Where helices give way to loops, a protein exposes backbone amides and carbonyls that would otherwise pair with water. The site considered here, on a helicase associated domain-containing protein from Streptomycetaceae, mixes such groups with charged side chains and small nonpolar patches. A binder has to make up for the water it displaces while fitting an uneven surface.

Target sequence: MQPLQAPSPTPAAGRAAKGPSKASQAFQRGLAALTQYIAREGHHRVPRSHTEQITVEGEVTPVRLGVFMSNTKQRRDKLGDPQRAALRELGIEWA

Starting antibody Fv: VH: EVQLVQSGGDLVQPGGSLRLSCAVSGFTFSSGWMTWVRQAPGRGLEWVSLISGSGIIMYADSVKGRFTISRDNSKNTLYLQMNSLRVEDTAVYYCARLIRTMRIGNYFDYWGQGTLVTVSS VL: DIQMTQSPSALSASVGDRVTITCQASQDIESYLNWYQQKPGKAPKLLIYDATTLQTGVPSRFSGGGSGTDFTFTISSLQPEDIATYYCHQSFNLRSTFGQGTKVELK

Here is the predicted structure of the unmutated complex.
């Protein structure tokens, strides 16, 4: 029996299915970009205009990390526990 | 009670290798950040490397490519694999717990007792 | 890298004296500065973090101050057990750097 995964589209409709939602995928890409940034720069003070290049399935993918940080902070009350824990692990204590 | 107990120091020749260990108890190791700091005889403190619970690893430029930090969470143990050792790597090596917060930055609140690595022909 | 310059490199003082050590950063590090005490043959011990906050169990005669690039560490009344070397540490970047140390001795 294969476990269910969140669907690729936005979960606003509450449709649980295979694969992560579009919002969940965006968060995971933001988290990966942030991890890479911290490992390179030694801090998490990301400029608002910064775009971080990460590799997703062998393809170089741009992530607007500055925007991700700003939006995630603004919407921090809507973070789930796993998202909050992942950010705190990286030293993002407002999460 | 937080305890960091170190082992693995030795006298080695230049070009040699050595693995240092730091056994940890008294806190949740698997999510903790850990660091290595060294002190050459009669000298000040020099940061060497760090590792987070989530896989962030960083090195000082002076050791990058020669040293590898790692952890084994099932054994609550931090390691430093030192390869291609040089005379200037001679130092007491300390492991420490790294506490990080966005308001107050990083600080090292608990330290191991130190272990001496001597690199000499 | 962020360079930390500590002053003086050594000092001698009498029991009861006020001791002040300074630390200057090569760039603005806000309040991300820590102070450690190291006694001979021992590991460093954290005394102060975030420039001014005393670690639990640290006597109140120890204090820290400053922000930006200029920081101070003060022992209000030196005790014999305060004989040690003191280090500042910037934590503005995860690539930590330390001052060269200040050795405090009794006269």
């Amino acid at each position: 029996m294969q476990p269910l995964q969140a669907p690729s589209p936005t979960p606003a409709a509450g449709r649980a299915a295979k694969g992560p939602s579009k919002a969940s995928q965006a968060f995971q890409r933001g988290l990966a970009a942030l991890t890479q940034y911290i490992a390179r720069e030694g801090h998490h003070r990301v400029p608002r205009s910064h775009t971080e290049q990460i590799t997703v399935e062998g393809e170089v993918t741009p992530v607007r990390l500055g925007v991700f940080m700003s939006n995630t902070k603004q919407r921090r009350d809507k973070l789930g526990d796993p998202q909050r824990a992942a950010l705190r692990e990286l030293g993002i204590e407002w999460a | 009670e937080v305890q960091l107990v170190q082992s693995g120091g030795d006298l080695v020749q230049p070009g040699g290798s050595l693995r240092l260990s730091c056994a940890v108890s008294g806190f949740t190791f698997s999510s903790g950040w850990m660091t290595w700091v060294r002190q050459a005889p009669g000298r000040g403190l020099e940061w060497v490397s760090l590792i987070s619970g989530s896989g962030i690893i960083m090195y000082a430029d002076s050791v990058k490519g020669r040293f590898t930090i790692s952890r084994d969470n099932s054994k609550n143990t931090l390691y430093l694999q030192m390869n291609s050792l040089r005379v200037e790597d001679t130092a007491v090596y300390y492991c420490a717990r790294l506490i990080r917060t966005m308001r107050i930055g990083n600080y090292f609140d608990y330290w191991g007792q130190g272990t001496l690595v001597t690199v000499s022909s | 890298d962020i360079q930390m310059t500590q002053s003086p490199s050594a000092l001698s003082a009498s029991v009861g004296d006020r001791v002040t050590i300074t630390c200057q950063a090569s760039q603005d590090i806000e309040s991300y500065l820590n102070w450690y005490q190291q006694k001979p043959g021992k590991a460093p011990k954290l005394l102060i973090y975030d420039a001014t906050t005393l670690q639990t169990g640290v006597p109140s005669r120890f204090s820290g101050g400053g922000s930006g690039t200029d920081f101070t560490f003060t022992i209000s009344s030196l005790q014999p057990e305060d004989i040690a070397t003191y280090y500042c540490h910037q934590s503005f970047n995860l690539r930590s750097t330390f001052g060269q140390g200040t050795k405090v001795e009794l006269k």

All structures and binding effects described here are computational predictions, with no experimental measurement behind them. Numbering is sequential along each chain and follows no antibody scheme. Antibody residues are marked VH or VL, and unmarked residues belong to the target.

In the starting model, VH W33, VH G53 and VH S54 hydrogen bond to E89, while VH I56 rests against the helical residues T35, I38, A39 and L90. CDR-H3 lies along the loop containing G91 and E93, and CDR-L3 meets the stretch from E41 to R45. Each round is compared with the reference, the best design so far, which is initially this Fv.

Round 1 makes VL F92->A in CDR-L3, and predicted affinity falls sharply. The phenylalanine lies against R45 and hydrogen bonds to it through the backbone. The alanine variant cannot be placed reliably on the target. Since alanine has the same backbone groups, the missing ring, a good flat partner for arginine, is the likely cause.

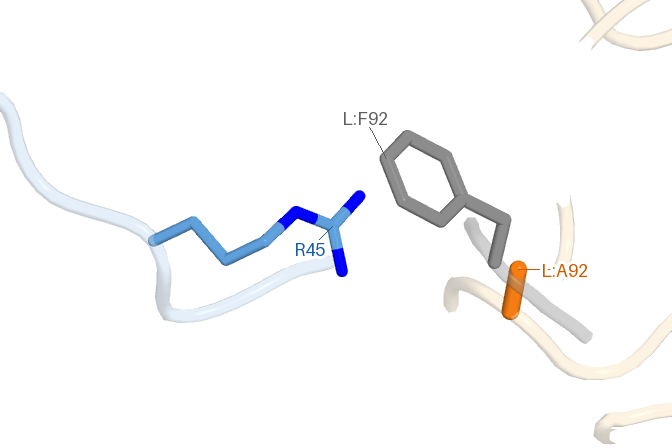
VL F92->A beside R45, with the old side chain in gray, the new one in orange and target residues in blue. Each close-up shows one of several predicted models, with close polar atoms joined by dashes; some don't hold up in repeat predictions, and the text doesn't count them.

With VH S31->R/VH R100->I/VH T101->R/VL R95->P in round 2, predicted affinity falls. Only VH R100 has a substantial contact beforehand, against G91. VH S31 grazes E89, VH T101 grazes E93, and VL R95 just reaches A39 and R40. Arginines near those glutamates might seem complementary, but no dependable complex emerges, and the loss cannot be assigned to any one mutation.

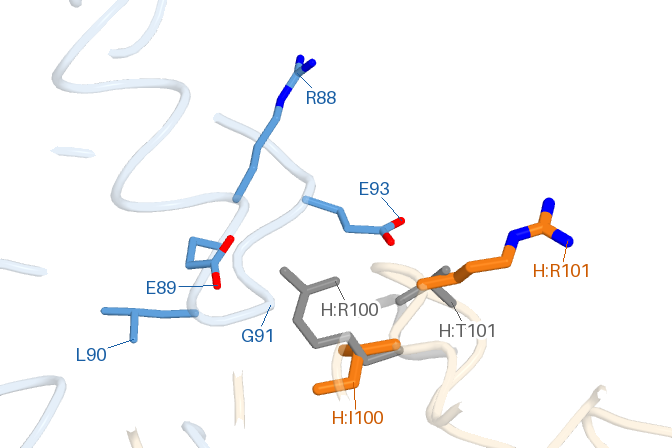
VH R100->I/VH T101->R overlaid on the reference pose, with R88, E89, L90, G91 and E93.

Round 3 tests VL N93->L, which brings a large fall in predicted affinity. The asparagine donates a hydrogen bond to the E41 backbone and sits against G42. Leucine is similar in size but cannot make that bond, which may explain why the binding mode becomes uncertain.

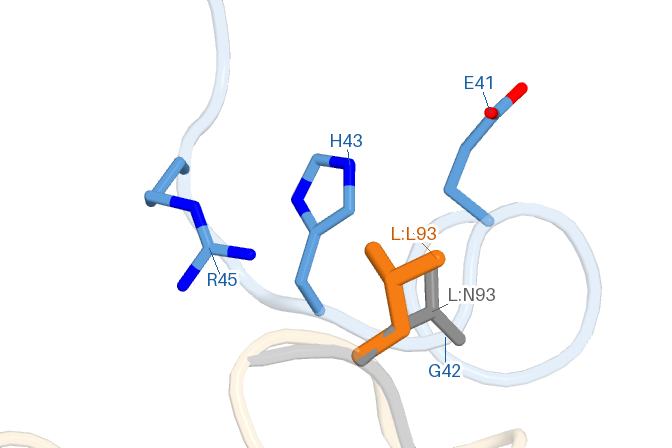
VL N93->L superposed on the reference pose near E41, G42, H43 and R45.

Predicted affinity rises in round 4, with VH M102->A in CDR-H3. Methionine rests against E93; alanine keeps that contact and adds a main-chain hydrogen bond with G91. The loop seems to settle closer to the target in this setting, and VH R100 now hydrogen bonds to H44 and the L90 backbone. This variant becomes the reference.

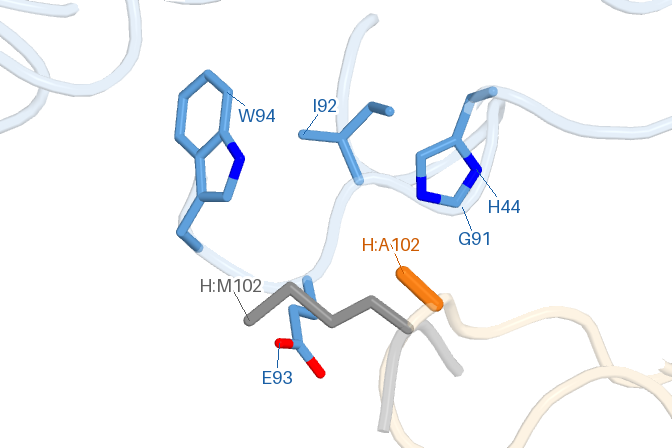
VH M102->A with H44, G91, I92, E93 and W94.

Round 5 pairs VH A102->P/VL L94->T, and predicted affinity falls steeply. Both original residues bond backbone to backbone with target glycines, VH A102 with G91 and VL L94 with G42. Proline removes an amide hydrogen and restricts the loop, while threonine puts a branch next to the main chain. Either could disturb these pairings, though the variant's placement is too uncertain to tell.

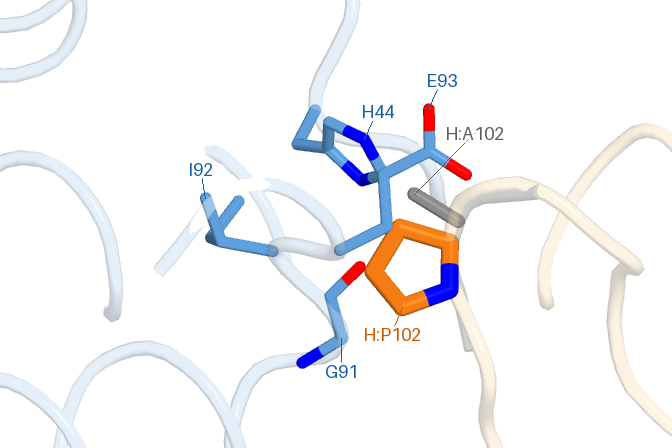
VH A102->P laid onto the reference pose beside H44, G91, I92 and E93.

For VH W33->G/VH S52->R/VH R100->L/VH A102->Q in round 6, predicted affinity falls. VH R52 forms a salt bridge with E89 and bonds to its backbone. VH Q102 keeps the G91 pairing and adds hydrogen bonds to the H44 backbone and to E93. VH L100 trades the arginine's hydrogen bonds for nonpolar contact with H44. Glycine, however, gives up all of the tryptophan's bonding to E89 and its cover of E89 and L90. That loss plausibly outweighs the new polar contacts, although it is not tested alone.

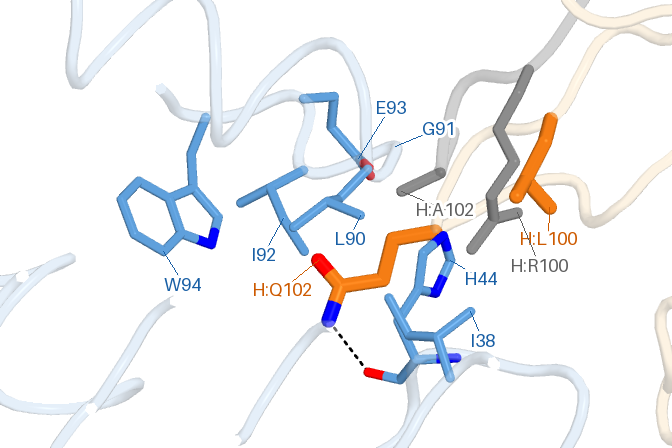
VH R100->L/VH A102->Q among I38, H44 and the stretch from L90 to W94.

Round 7 introduces VH G53->R/VL N93->Q, and the fall in predicted affinity is large. VH G53 bonds to E89 through its backbone, a close approach that may leave no room for arginine. Glutamine keeps the amide of VL N93 but extends it by a carbon, perhaps overshooting the E41 backbone. The model gives no reliable arrangement in which to check either idea.

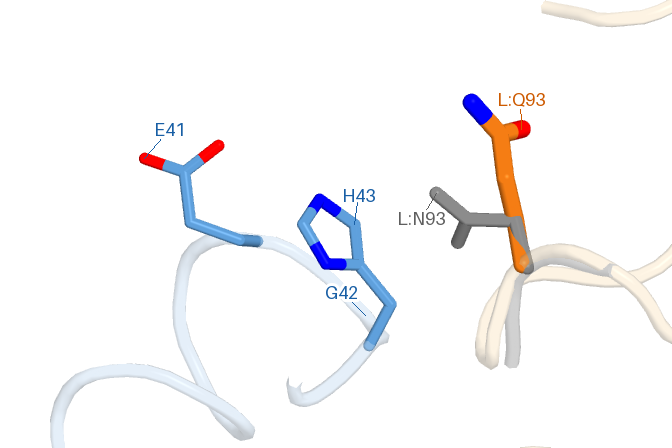
VL N93->Q overlaid on the reference pose with E41, G42 and H43.

Predicted affinity falls heavily with round 8's VH S54->N/VH I57->L/VH T101->Y/VH R103->Y. In the reference, VH S54 bonds to E89 through both backbone and hydroxyl. VH I57 has no lasting contact, while VH T101 and VH R103 only brush G91 and E93, respectively. The variant has no well-defined pose. Losing the short hydroxyl or crowding CDR-H3 with aromatic rings could each be responsible.

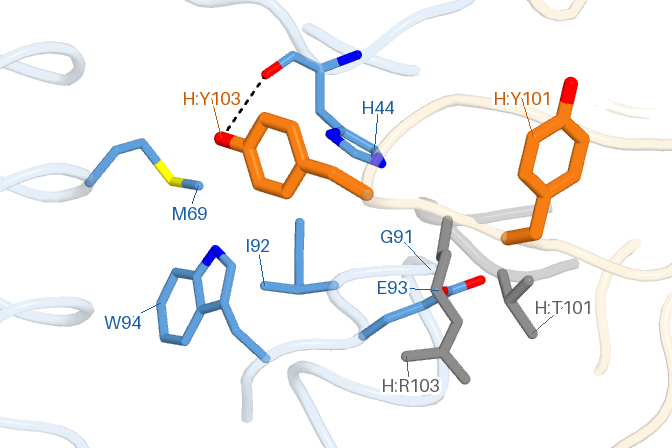
VH T101->Y/VH R103->Y with H44, M69, G91, I92, E93 and W94.

Round 9 combines VH G53->I/VH S54->G/VH M58->D/VL F92->W, and predicted affinity again falls far. These mutations add bulk and remove a hydroxyl beside E89, put a charge where methionine covers A39 and G42, and enlarge the ring against R45. With the resulting complex so uncertain, the round says little about tryptophan at VL 92 in particular.

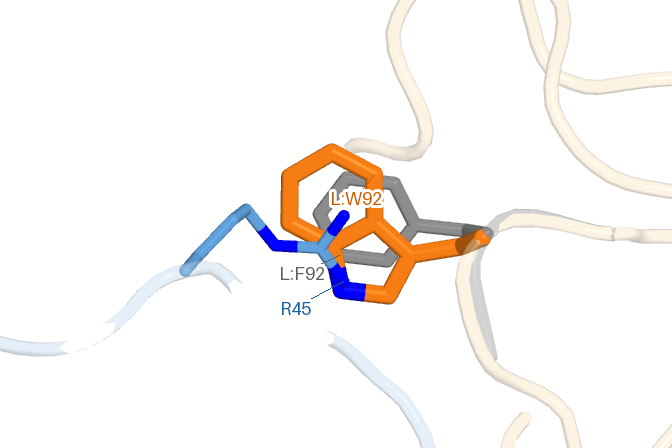
VL F92->W superposed on the reference pose next to R45.

VH W33->N/VH R103->K, in round 10, produces a steep fall in predicted affinity and leaves the Fv without a dependable placement. Lysine preserves the charge of a residue that hardly reaches E93, so suspicion rests mainly on VH 33. Asparagine can donate hydrogen bonds but lacks the reach and broad face that tryptophan presents to E89 and L90.

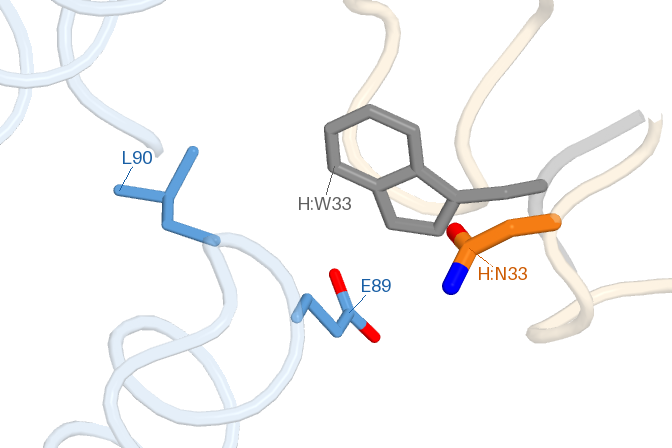
VH W33->N beside E89 and L90.

In round 11, VH S52->D alone makes predicted affinity fall sharply. The serine sits at the edge of contact with E89. No reliable pose is found with aspartate, probably because its negative charge repels the glutamate. Even a position with little direct contact can limit what chemistry is tolerated.

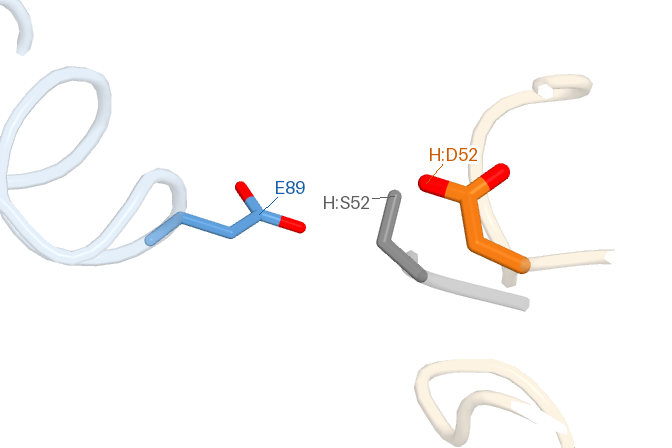
VH S52->D next to E89.

Round 12 applies VH S52->A/VH R100->L/VH T101->V/VH A102->M, and predicted affinity rises substantially. VH L100 gives up the arginine's hydrogen bonds and lies against H44 and G91. VH M102 also reaches H44 while keeping the main-chain bond with G91. VH V101 only skims G91 and E93, VH A52 makes no lasting contact, and the VH S54 hydroxyl loses its bond to E89.

A more nonpolar CDR-H3 surface against H44 may account for the gain, but no mutation is isolated. Methionine, replaced with a predicted benefit in round 4, returns here among different neighbours, suggesting that the preference at VH 102 depends on context. All four mutations enter the reference.

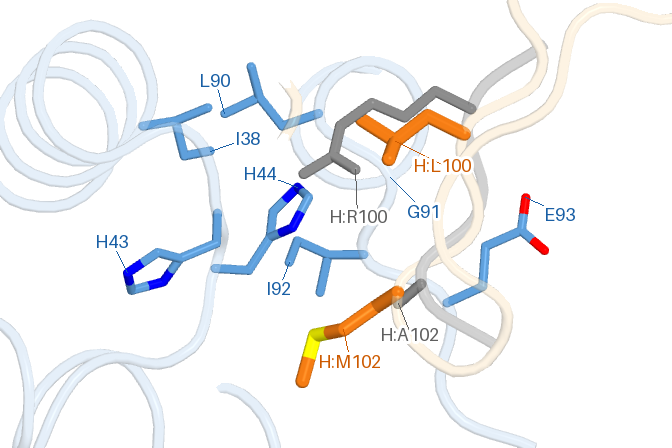
VH R100->L/VH A102->M with I38, H43, H44, L90, G91, I92 and E93.

Round 13 makes the conservative mutation VH M102->L, and predicted affinity falls a long way. Leucine touches H44 and pairs with the G91 backbone just as methionine does, so the contacts do not explain the result. Its branched shape may fit this version of the loop less comfortably.

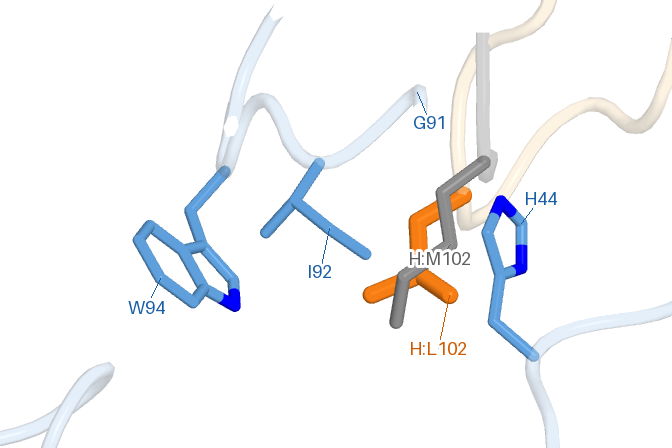
VH M102->L with H44, G91, I92 and W94.

A large fall in predicted affinity follows VH S54->E/VL L94->N in round 14. Glutamate brings a negative charge to a position that lies against E89, and asparagine replaces the nonpolar leucine resting on G42. The variant cannot be positioned with confidence. Repulsion from E89 would echo round 11, but either mutation could contribute.

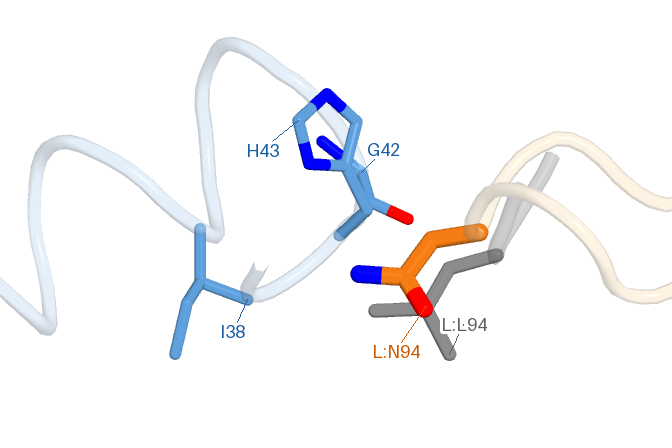
VL L94->N laid onto the reference pose near I38, G42 and H43.

With VH S31->T/VH M58->F in round 15, predicted affinity rises. Where serine only grazes E89, threonine sits against A85, R88 and E89. Phenylalanine covers A39 as well as G42, small residues that can let a flat ring approach closely. Elsewhere, VH W33 gains contact with H44 and G91, and VH G53 pairs with the E89 backbone. VH M102 loses its G91 bond, and VL N93 leaves E41 and G42. Broader packing appears to outweigh these losses, and both mutations are carried forward together.

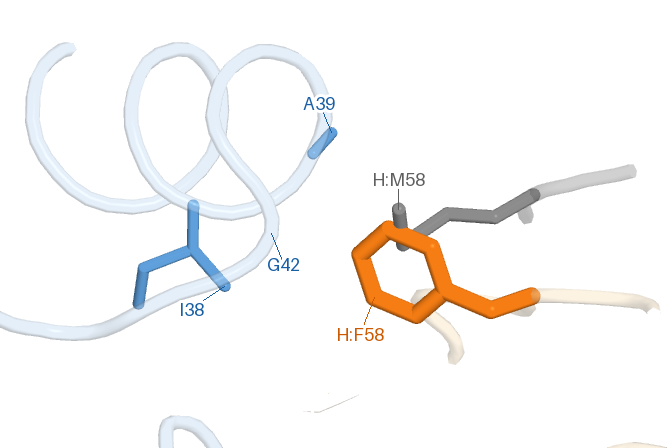
VH M58->F beside I38, A39 and G42.

Round 16 tries VH T31->D/VH G53->D/VH S54->Q/VH F58->V, and predicted affinity falls sharply. Both aspartates replace residues in contact with E89. Glutamine lengthens a side chain already against E89 and L90, and valine removes the ring over A39 and G42. Repulsion, crowding and lost packing are all plausible, but no trustworthy pose distinguishes them.

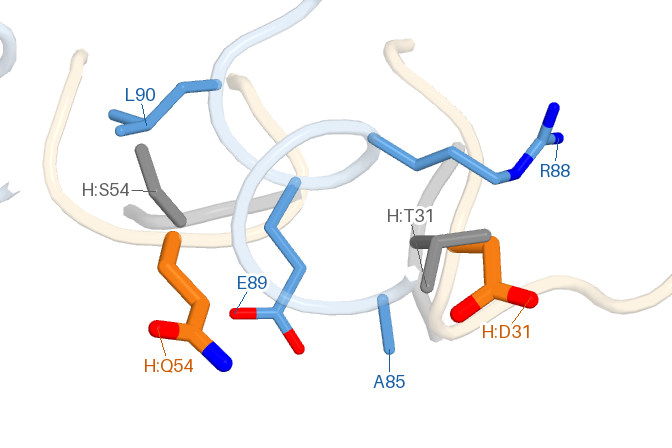
VH T31->D/VH S54->Q overlaid on the reference pose with A85, R88, E89 and L90.

The best design overall is the reference from round 15. It differs from the start by VH S31->T/VH S52->A/VH M58->F/VH R100->L/VH T101->V, has a confidently modelled interface, and is predicted to bind much more strongly.

Its sequence: VH: EVQLVQSGGDLVQPGGSLRLSCAVSGFTFSTGWMTWVRQAPGRGLEWVSLIAGSGIIFYADSVKGRFTISRDNSKNTLYLQMNSLRVEDTAVYYCARLILVMRIGNYFDYWGQGTLVTVSS VL: DIQMTQSPSALSASVGDRVTITCQASQDIESYLNWYQQKPGKAPKLLIYDATTLQTGVPSRFSGGGSGTDFTFTISSLQPEDIATYYCHQSFNLRSTFGQGTKVELK

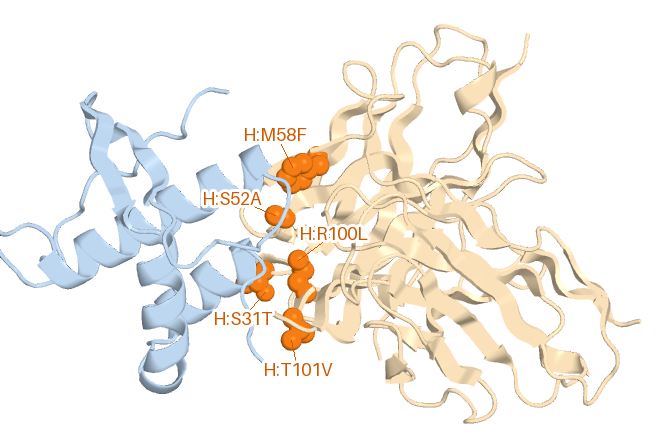
The whole final complex, with the target in pale blue, the Fv in pale orange and side chains that differ from the start as orange spheres.

Against this target, the predictions favor backbone hydrogen bonds surrounded by close, largely nonpolar packing. Around E89, that means tryptophan at VH 33 and small, uncharged residues at VH 31 and VH 52 to 54, with VH G53 and VH S54 pairing with the target's main chain. VH I56 and VH F58 supply hydrophobic cover for T35, I38, A39 and G42.

In CDR-H3, the favored combination is VH L100 on G91, VH V101 on A95 and an unbranched VH M102, which in the best design lies against H44, I92, E93 and W94 and bonds to the E93 backbone. VH R103 sits near the like-charged K73, a possible liability that no round isolates. In CDR-L3, the models favor the aromatic VL F92 against R45, the polar VL N93, now hydrogen bonded to R45, and VL L94, which pairs with the G42 backbone and covers G42 to H44.

The predictions argue against acidic residues near E89, nonpolar replacement of VL N93, shrinking VL F92 and leucine at VH 102. Less directly, since those mutations come in groups, they also discourage shrinking VH W33 or adding bulk at VH 53 and VH 54.